The target was a UspA domain-containing protein from Eubacteriales.

Target sequence: MFSDSHRQVLVFVTDQFCCEALIHRGHQLALKNHTSLAVVSIQPKSRPAKGNAQALRYLRQVSQGYRTDMAICYHDDPIACACAYVDRADPLVIVTGAPRGSRFTQALAARYPAVPLIAVQAPPLSRAFAQRPFAHQRLGQVVRALS

Starting binder sequence: MSLKERLEERLKEKGLEDWEAKSVELKDGLLYADFFDKKSKTNFTIIFGAFPPDMIDKALERIAEVLEEQ

The predicted pose of the binder on its target:
Amino acid sequence: MFSDSHRQVLVFVTDQFCCEALIHRGHQLALKNHTSLAVVSIQPKSRPAKGNAQALRYLRQVSQGYRTDMAICYHDDPIACACAYVDRADPLVIVTGAPRGSRFTQALAARYPAVPLIAVQAPPLSRAFAQRPFAHQRLGQVVRALS
Amino acid sequence: MSLKERLEERLKEKGLEDWEAKSVELKDGLLYADFFDKKSKTNFTIIFGAFPPDMIDKALERIAEVLEEQ
Repeated sequence: MFSDSHRQVLVFVTDQFCCEALIHRGHQLALKNHTSLAVVSIQPKSRPAKGNAQALRYLRQVSQGYRTDMAICYHDDPIACACAYVDRADPLVIVTGAPRGSRFTQALAARYPAVPLIAVQAPPLSRAFAQRPFAHQRLGQVVRALS
Repeated sequence: MSLKERLEERLKEKGLEDWEAKSVELKDGLLYADFFDKKSKTNFTIIFGAFPPDMIDKALERIAEVLEEQ
């Protein structure tokens, strides 16, 4: 465990309460890999104050319960934002609610082929992840690729 | 005045004394603001991207508003 004990599990969430499941899954993965969790929410830049502030506050509280830091990135290009954050964070693994076939997931997998990427699909809420930025994801659960 | 000092002024104006600004950095068109929440003892980072340089004060104000919502 020498080389990667400091590299974290990185979870991308939106501003939906259902993203609690992604944070939970990321936490379980961090425990299994003997590391910690980092949670990042990507929101549209043009409407940061009018987004779902209650859900973002809740997701931060969930993260605090796991003693995990959280970041919110306000950017209108979610792929560009995610790439910039991954470049800075150098994560062990990436967890996302976006479907495996989505533009977001495909771009990250192509750019970071050495970083495992887990696309979590939440039963009955999975449609919220398709083709949309992370801003409005629904509650996710155990991994399923939508496409 | 540094970006961090400009942000700290806004935190004071809003009464957000439970937040400690650790760093404020503009890199590659992204504004990173790292905070420590004294109540929960956790870190919180706010990132704003793609702002023109003449809109930095607006971004700093928005960052302070996000902290108010927490």

All structures and outcomes described here, including every statement about binding, came from computation and were not measured experimentally.

## Variant 1: Y32N

Y32N, in the binder's second strand, performed about as well as the starting design in silico. The tyrosine had packed against target R88, whereas asparagine hydrogen-bonded to it, and binder E69 gained a salt bridge with target R47. The new polar contacts may have roughly offset the loss of the ring. The starting design remained the running best.

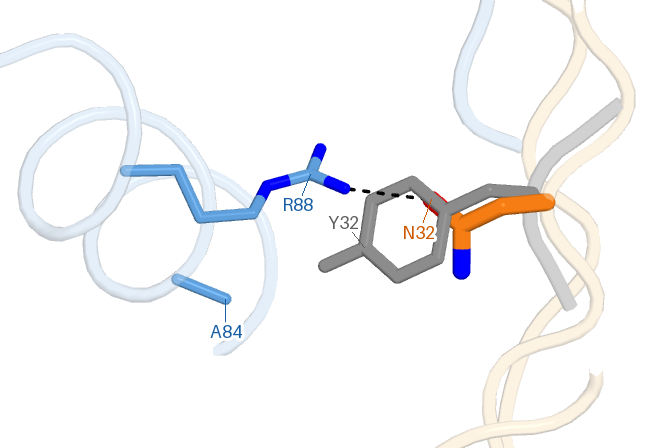
Y32N beside target A84 and R88, with the old side chain in gray, the new one in orange and target residues in blue. Each close-up shows one of several predicted models, with close polar atoms joined by dashes; only those that persist from model to model count as bonds in the text.

## Variant 2: Y32W

Y32W outperformed the starting design in silico. Tyrosine had reached only R88, while tryptophan lay against A84, Y85 and R88 of a target helix. The larger ring probably buried more of this surface, outweighing the loss of a hydrogen bond from the backbone of binder E69 to target R57. This variant became the running best.

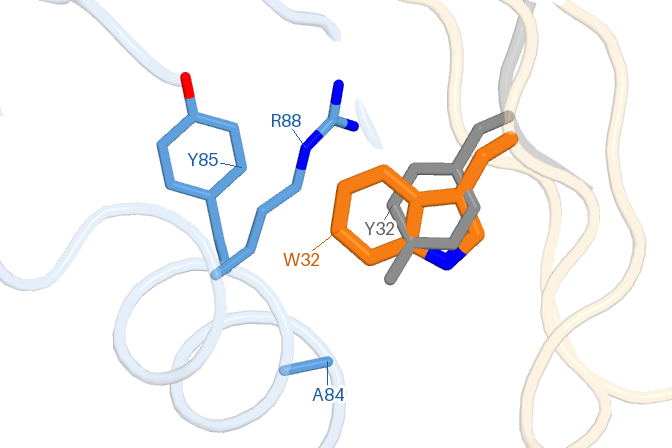
Y32W with target A84, Y85 and R88.

## Variant 3: I47P

I47P, in the binder's third strand, underperformed the running best by a wide margin in silico, and no reliable complex was predicted. I47 had formed backbone hydrogen bonds with target I72 and Y74, pairing the two proteins' strands, while its side chain contacted C73 and Y85. Proline lacks an amide hydrogen and distorts strands, so it probably broke this pairing. It was not kept.

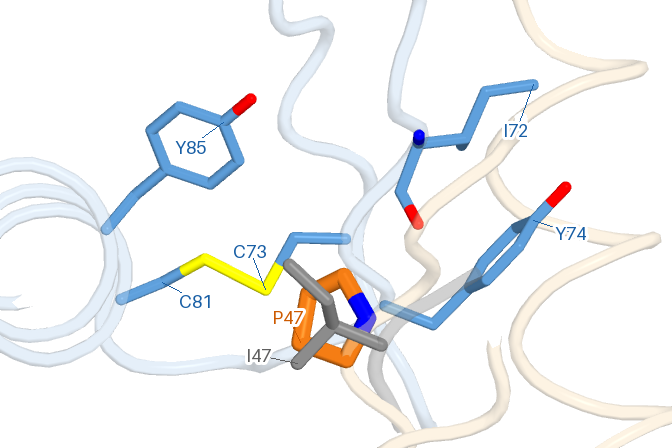
I47P overlaid on the earlier design's pose, with target I72, C73, Y74, C81 and Y85.

## Variant 4: F44G and I47Y

Together, F44G and I47Y greatly underperformed in silico and left the binder's placement uncertain. F44, also in the third strand, had rested against target R60, M70 and I72. Glycine removed that side chain and favors strands poorly, while tyrosine may have been too bulky for the space by target C73 and Y85. Either could have been responsible, and both were discarded.

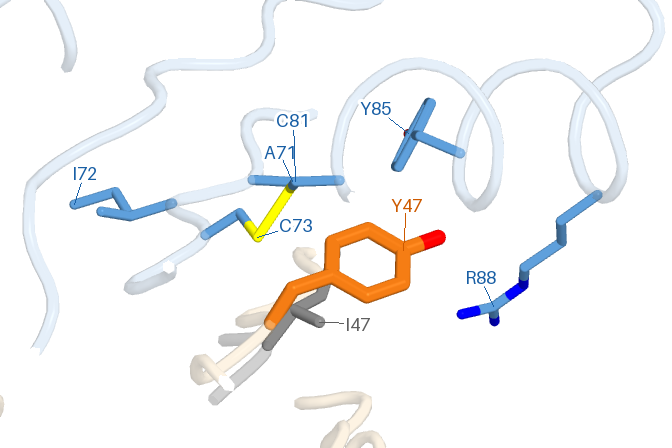
I47Y overlaid on the earlier design's pose, with target A71, I72, C73, C81, Y85 and R88.

## Variant 5: F44D and T45I

The F44D and T45I variant severely underperformed in silico, again without a dependable pose. Aspartate would put a charge where phenylalanine had covered the nonpolar target residues M70 and I72, a plausible penalty despite the nearby R60. Binder T45 had paired with the backbone of those same residues and touched A71, so its replacement could also have contributed. Neither was retained.

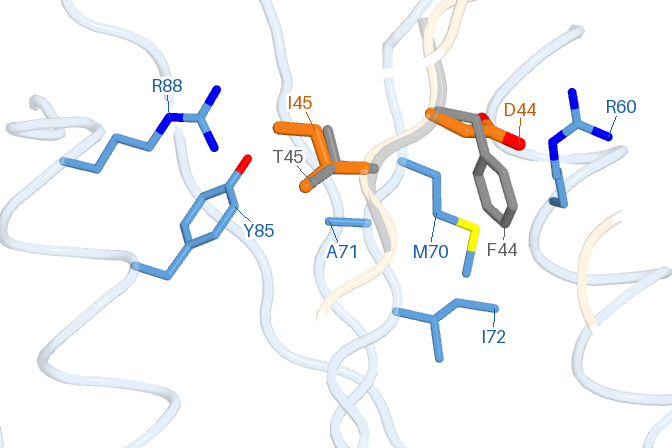
T45I and F44D overlaid on the earlier design's pose, with target R60, M70, A71, I72, Y85 and R88.

## Variant 6: T42S and T45Q

T42S with T45Q, both in the third strand, strongly outperformed the running best in silico. T42 had only grazed the target, but serine hydrogen-bonded to target R60 and Q64 and packed against Q64, perhaps because its unbranched side chain could orient more freely. Q45 preserved threonine's backbone pairing and contact with target A71.

Elsewhere, binder E25 took over from D34 as the salt-bridge partner of target R88, and binder E69 regained its bond to R57. Binder S40 stopped packing against Q64, and N43 lost a backbone bond to target M70. Neither replacement could be credited alone, and both entered the running best.

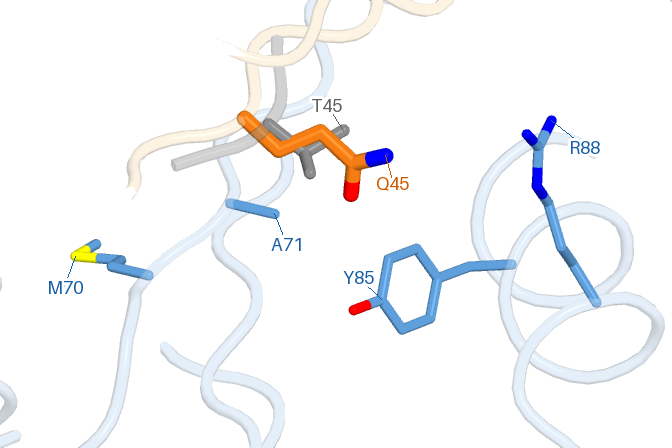
T45Q with target M70, A71, Y85 and R88.

## Variant 7: I46V and G49Q

In silico, I46V combined with G49Q outperformed the running best. Valine contacted target Y74 as isoleucine had. At the end of the third strand, G49 had offered only a backbone bond to Y74. Glutamine kept it, packed against target K45 and H75, and hydrogen-bonded to H75 and the backbone of D76.

In the binder's second helix, R62 gained a bond to the backbone of target R47, and E69 settled against target A49 and K50. The broader interface plausibly explained the gain, although the replacements were not separated. Both were carried forward.

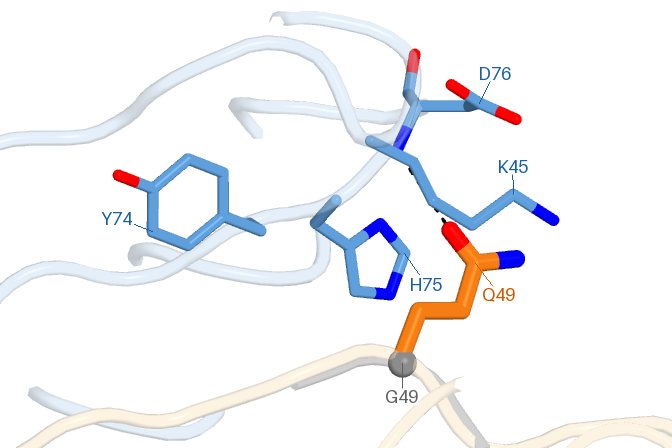
G49Q with target K45, Y74, H75 and D76.

## Variant 8: W19Y

W19Y, in the binder's first strand, markedly underperformed in silico. Tryptophan had lain against target R60, which the smaller tyrosine scarcely reached. Binder S42 also lost its hydrogen bond to R60, and N43 lost its bonds to target D69, although the backbone of binder Q70 gained one to R57. The broad indole may have held the arginine in place for neighboring contacts. W19 was retained.

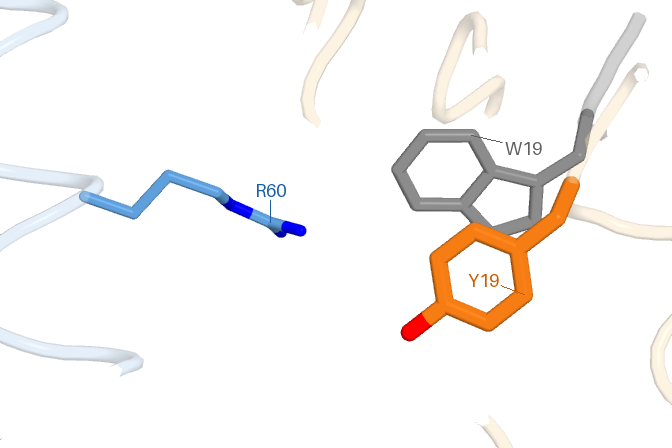
W19Y with target R60.

## Variant 9: Q49D and E69D

Q49D and E69D together matched the running best in silico, or nearly so. Aspartate at 49 gave up the hydrogen bonds to target H75 and D76 but kept its packing and formed a salt bridge with target K45. The shorter side chain at binder position 69 no longer reached target A49, K50 or A53. Contacts from binder F44 to target M70 and from R62 to R47 also disappeared. The salt bridge may have compensated for these losses, but the running best was unchanged.

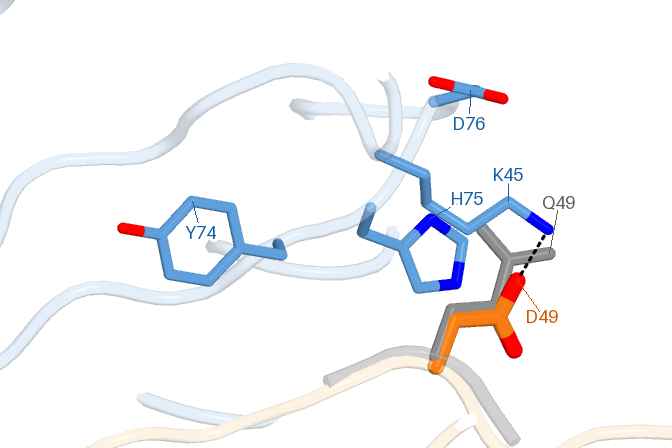
Q49D with target K45, Y74, H75 and D76.

## Variant 10: F48M and E69Q

The pair F48M and E69Q underperformed in silico. F48, in the third strand, had spanned target K45 and Y74, whereas methionine touched only Y74. Glutamine at 69 kept the contact with target K50 and the backbone bond to R57 but lost A49 and A53. Binder Q49 also lost its hydrogen bond to H75. Reduced packing at either site could have explained the decline, and neither replacement was adopted.

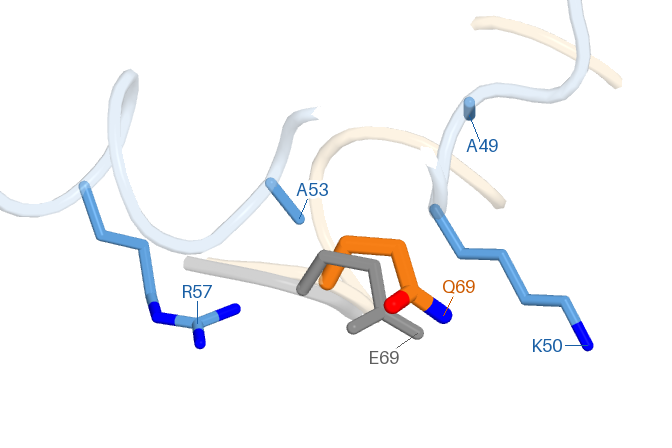
E69Q with target A49, K50, A53 and R57.

## Variant 11: I47V and F48M

Combining I47V with F48M gave a design that underperformed in silico. Valine maintained the strand pairing and the contact with target C73 but, one carbon smaller, fell short of Y85. Methionine again missed K45. Binder Q45 gained a hydrogen bond to Y85, while Q49, R62 and E69 each lost a contact. The repeated loss at target K45 suggested that a flat ring suited position 48, though F48M was not isolated. The running best stood.

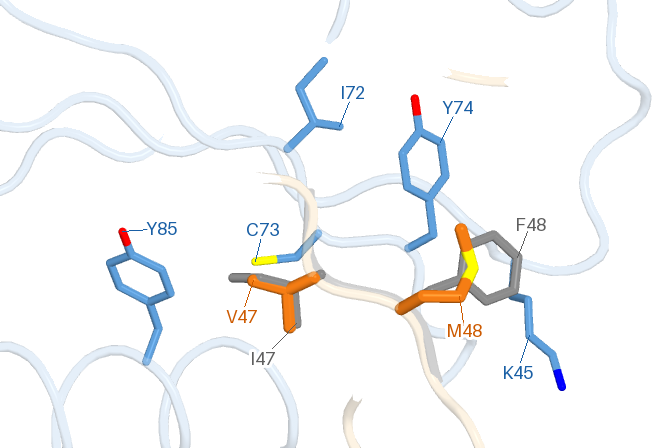
I47V and F48M with target K45, I72, C73, Y74 and Y85.

## Variant 12: F48W and M55R

With F48W and M55R, the binder heavily underperformed in silico. Tryptophan still contacted target K45 and Y74. M55, in the second helix, had only brushed K45, and arginine made no consistent target contact. Binder R62 lost its bonds to the backbone of target K45 and R47, and Q49 lost its bond to H75. The larger ring or the added positive charge may have disturbed the fit against this basic loop. Both were dropped.

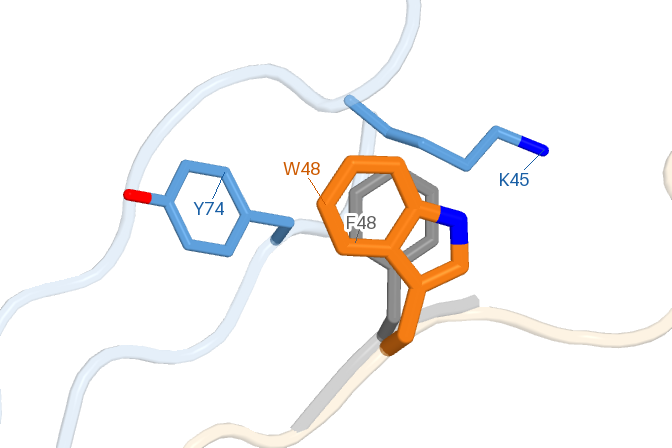
F48W with target K45 and Y74.

## Variant 13: D37N and R62I

A large deficit followed D37N and R62I, which underperformed the running best in silico. D37, in the second strand, had formed a salt bridge with target R60, and R62 had donated hydrogen bonds to the backbone of target K45 and R47. Neutral asparagine and nonpolar isoleucine could not reproduce these interactions, and neither held a lasting target contact. Binder W19, W32 and S42 also lost some packing. Removing two separate polar anchors probably loosened the interface, and neither replacement was kept.

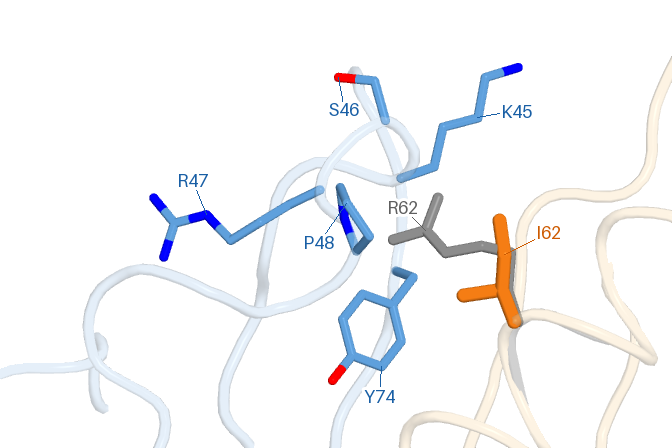
R62I with target K45, S46, R47, P48 and Y74.

## Variant 14: W32Y and E65N

W32Y paired with E65N substantially underperformed in silico. Restoring tyrosine gave up target A84 and Y85, leaving only R88, which now also had the like charge of binder K27 nearby. E65, in the second helix, had made marginal contact with target A49, and asparagine made none consistently. Binder Q49 and E69 lost contacts too. The result agreed with the benefit of tryptophan in variant 2, although E65N may have added to the decline. W32 and E65 stayed.

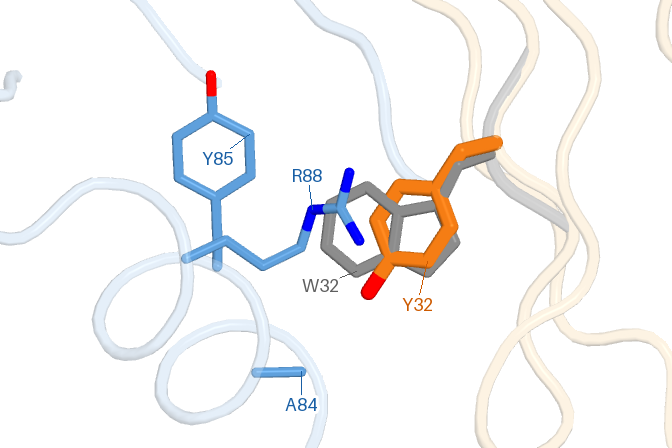
W32Y with target A84, Y85 and R88.

## Variant 15: V46L and Q49L

The double replacement V46L and Q49L underperformed in silico. Leucine at 46 contacted target I72 instead of Y74. Leucine at 49 kept only the packing against H75, losing K45 and all of glutamine's hydrogen bonds. Binder F48 also left K45, and R62 lost its bonds to the target loop and sat near the positive R47, which gained a salt bridge with binder E69. A nonpolar side chain seemed poorly suited to position 49, though the shift at 46 may also have mattered. Neither was carried forward.

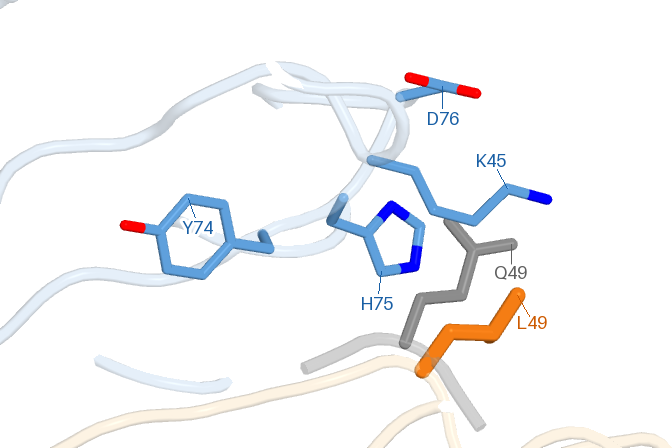
Q49L with target K45, Y74, H75 and D76.

## Variant 16: I47Y

On its own, I47Y underperformed by a large margin in silico. Tyrosine kept isoleucine's backbone bonds and its packing against target C73 and Y85, so the local contacts did not explain the result. Further away, binder Q49 lost its bond to H75, R62 its bond to R47, and E69 its contact with target A49. The bulky ring may have nudged the binder out of position. I47 was retained.

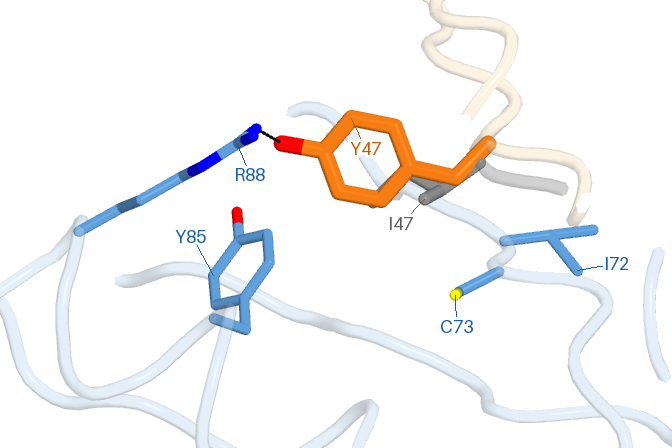
I47Y with target I72, C73, Y85 and R88.

## Variant 17: Q70D

At the binder's C-terminus, Q70D underperformed in silico. Glutamine had lightly touched target L56, R57, R60 and I72, and aspartate formed a salt bridge with R60. However, binder W19 no longer packed against R60, and R62 and E69 lost contacts with target R47 and K50, respectively. The new charge may have drawn R60 away from an existing partner. The replacement was set aside.

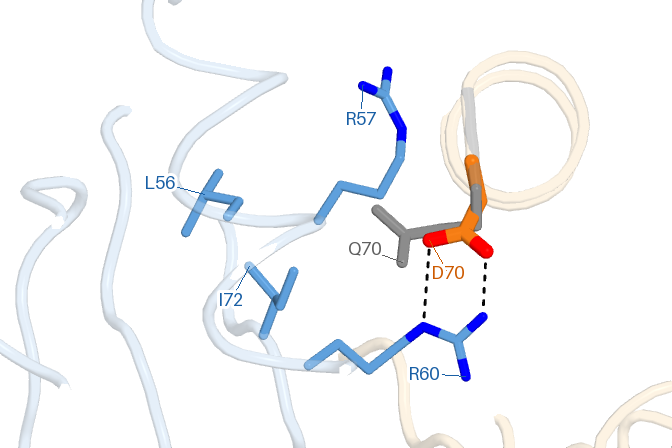
Q70D with target L56, R57, R60 and I72.

## Variant 18: F44I and E65D

F44I together with E65D underperformed the running best in silico. Isoleucine contacted target R60 and I72 but not M70, and aspartate lost the slight contact with target A49. The backbone of binder N43 gained a bond to R60, but W19 and D37 lost their interactions with it, and S42 stopped packing against Q64. The phenyl ring may have helped organize the residues around R60, although E65D could have contributed. Neither was adopted.

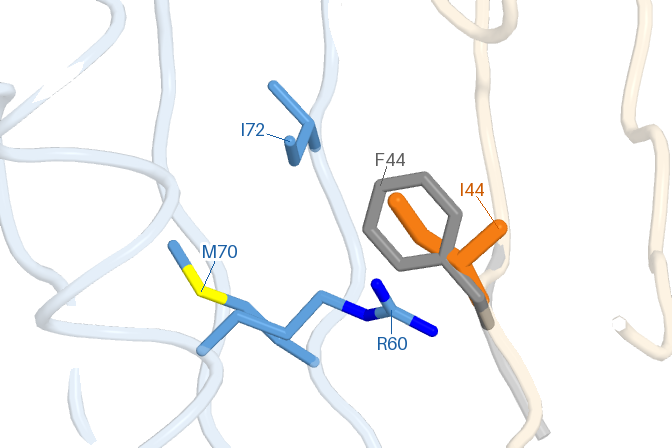
F44I with target R60, M70 and I72.

## Variant 19: Q70M

Q70M was roughly level with the running best in silico. Methionine packed against target L56 and R57, which glutamine had only skimmed. Binder F51 gained contact with target K45, while W32 lost A84. Extra packing at a probably mobile chain end seemed to add little, and Q70 was kept.

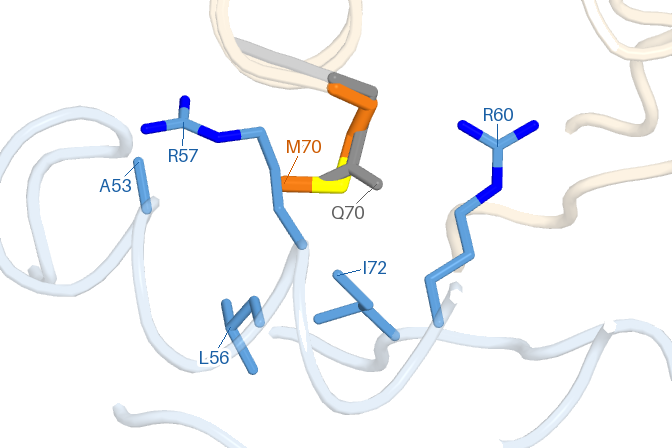
Q70M with target A53, L56, R57, R60 and I72.

## Final design and target preferences

The best design overall was variant 7, which carried Y32W, T42S, T45Q, I46V and G49Q. It greatly outperformed the starting design in silico, and its interface was predicted with confidence.

Final binder sequence: MSLKERLEERLKEKGLEDWEAKSVELKDGLLWADFFDKKSKSNFQVIFQAFPPDMIDKALERIAEVLEEQ

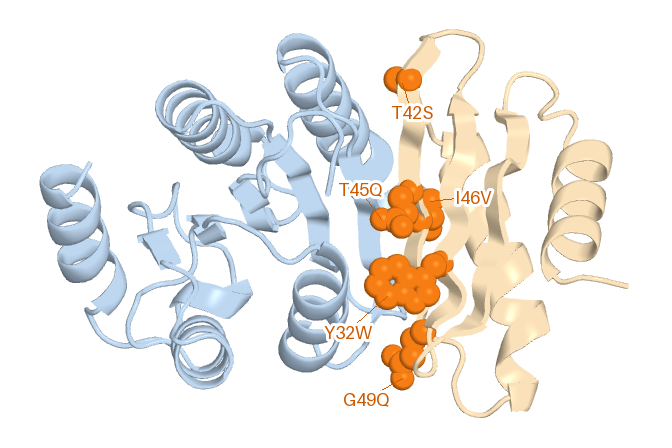
The whole final complex, with the target in pale blue, the binder in pale orange and side chains that differ from the start as orange spheres.

The predictions favored a binder strand paired through its backbone with target M70, I72 and Y74. Along this strand, the preferred side chains were phenylalanine at 44 over target R60, M70 and I72, isoleucine at 47 against C73 and Y85, and phenylalanine at 48 across K45 and Y74. Valine or isoleucine at 46 reached Y74. Polar residues suited the strand's ends, with serine at 42, introduced alongside Q45, bonding to R60 and Q64, and glutamine or possibly aspartate at 49 meeting K45 and H75.

Around the strand, the predictions favored tryptophan at 19 against target R60 and at 32 against A84, Y85 and R88. Acidic residues at binder positions 37 and 25 complemented R60 and R88, binder R62 held the backbone of the K45–R47 loop, and binder E69 lay along target A49, K50 and A53.

The clearest things to avoid were proline or tyrosine at 47, tyrosine at 19 and aspartate at 70. Replacements of F44, F48, D37, R62 and E65 were also disfavored, though these were only tested in pairs. Added contacts were not predicted to help when they came at the expense of those already surrounding target R60.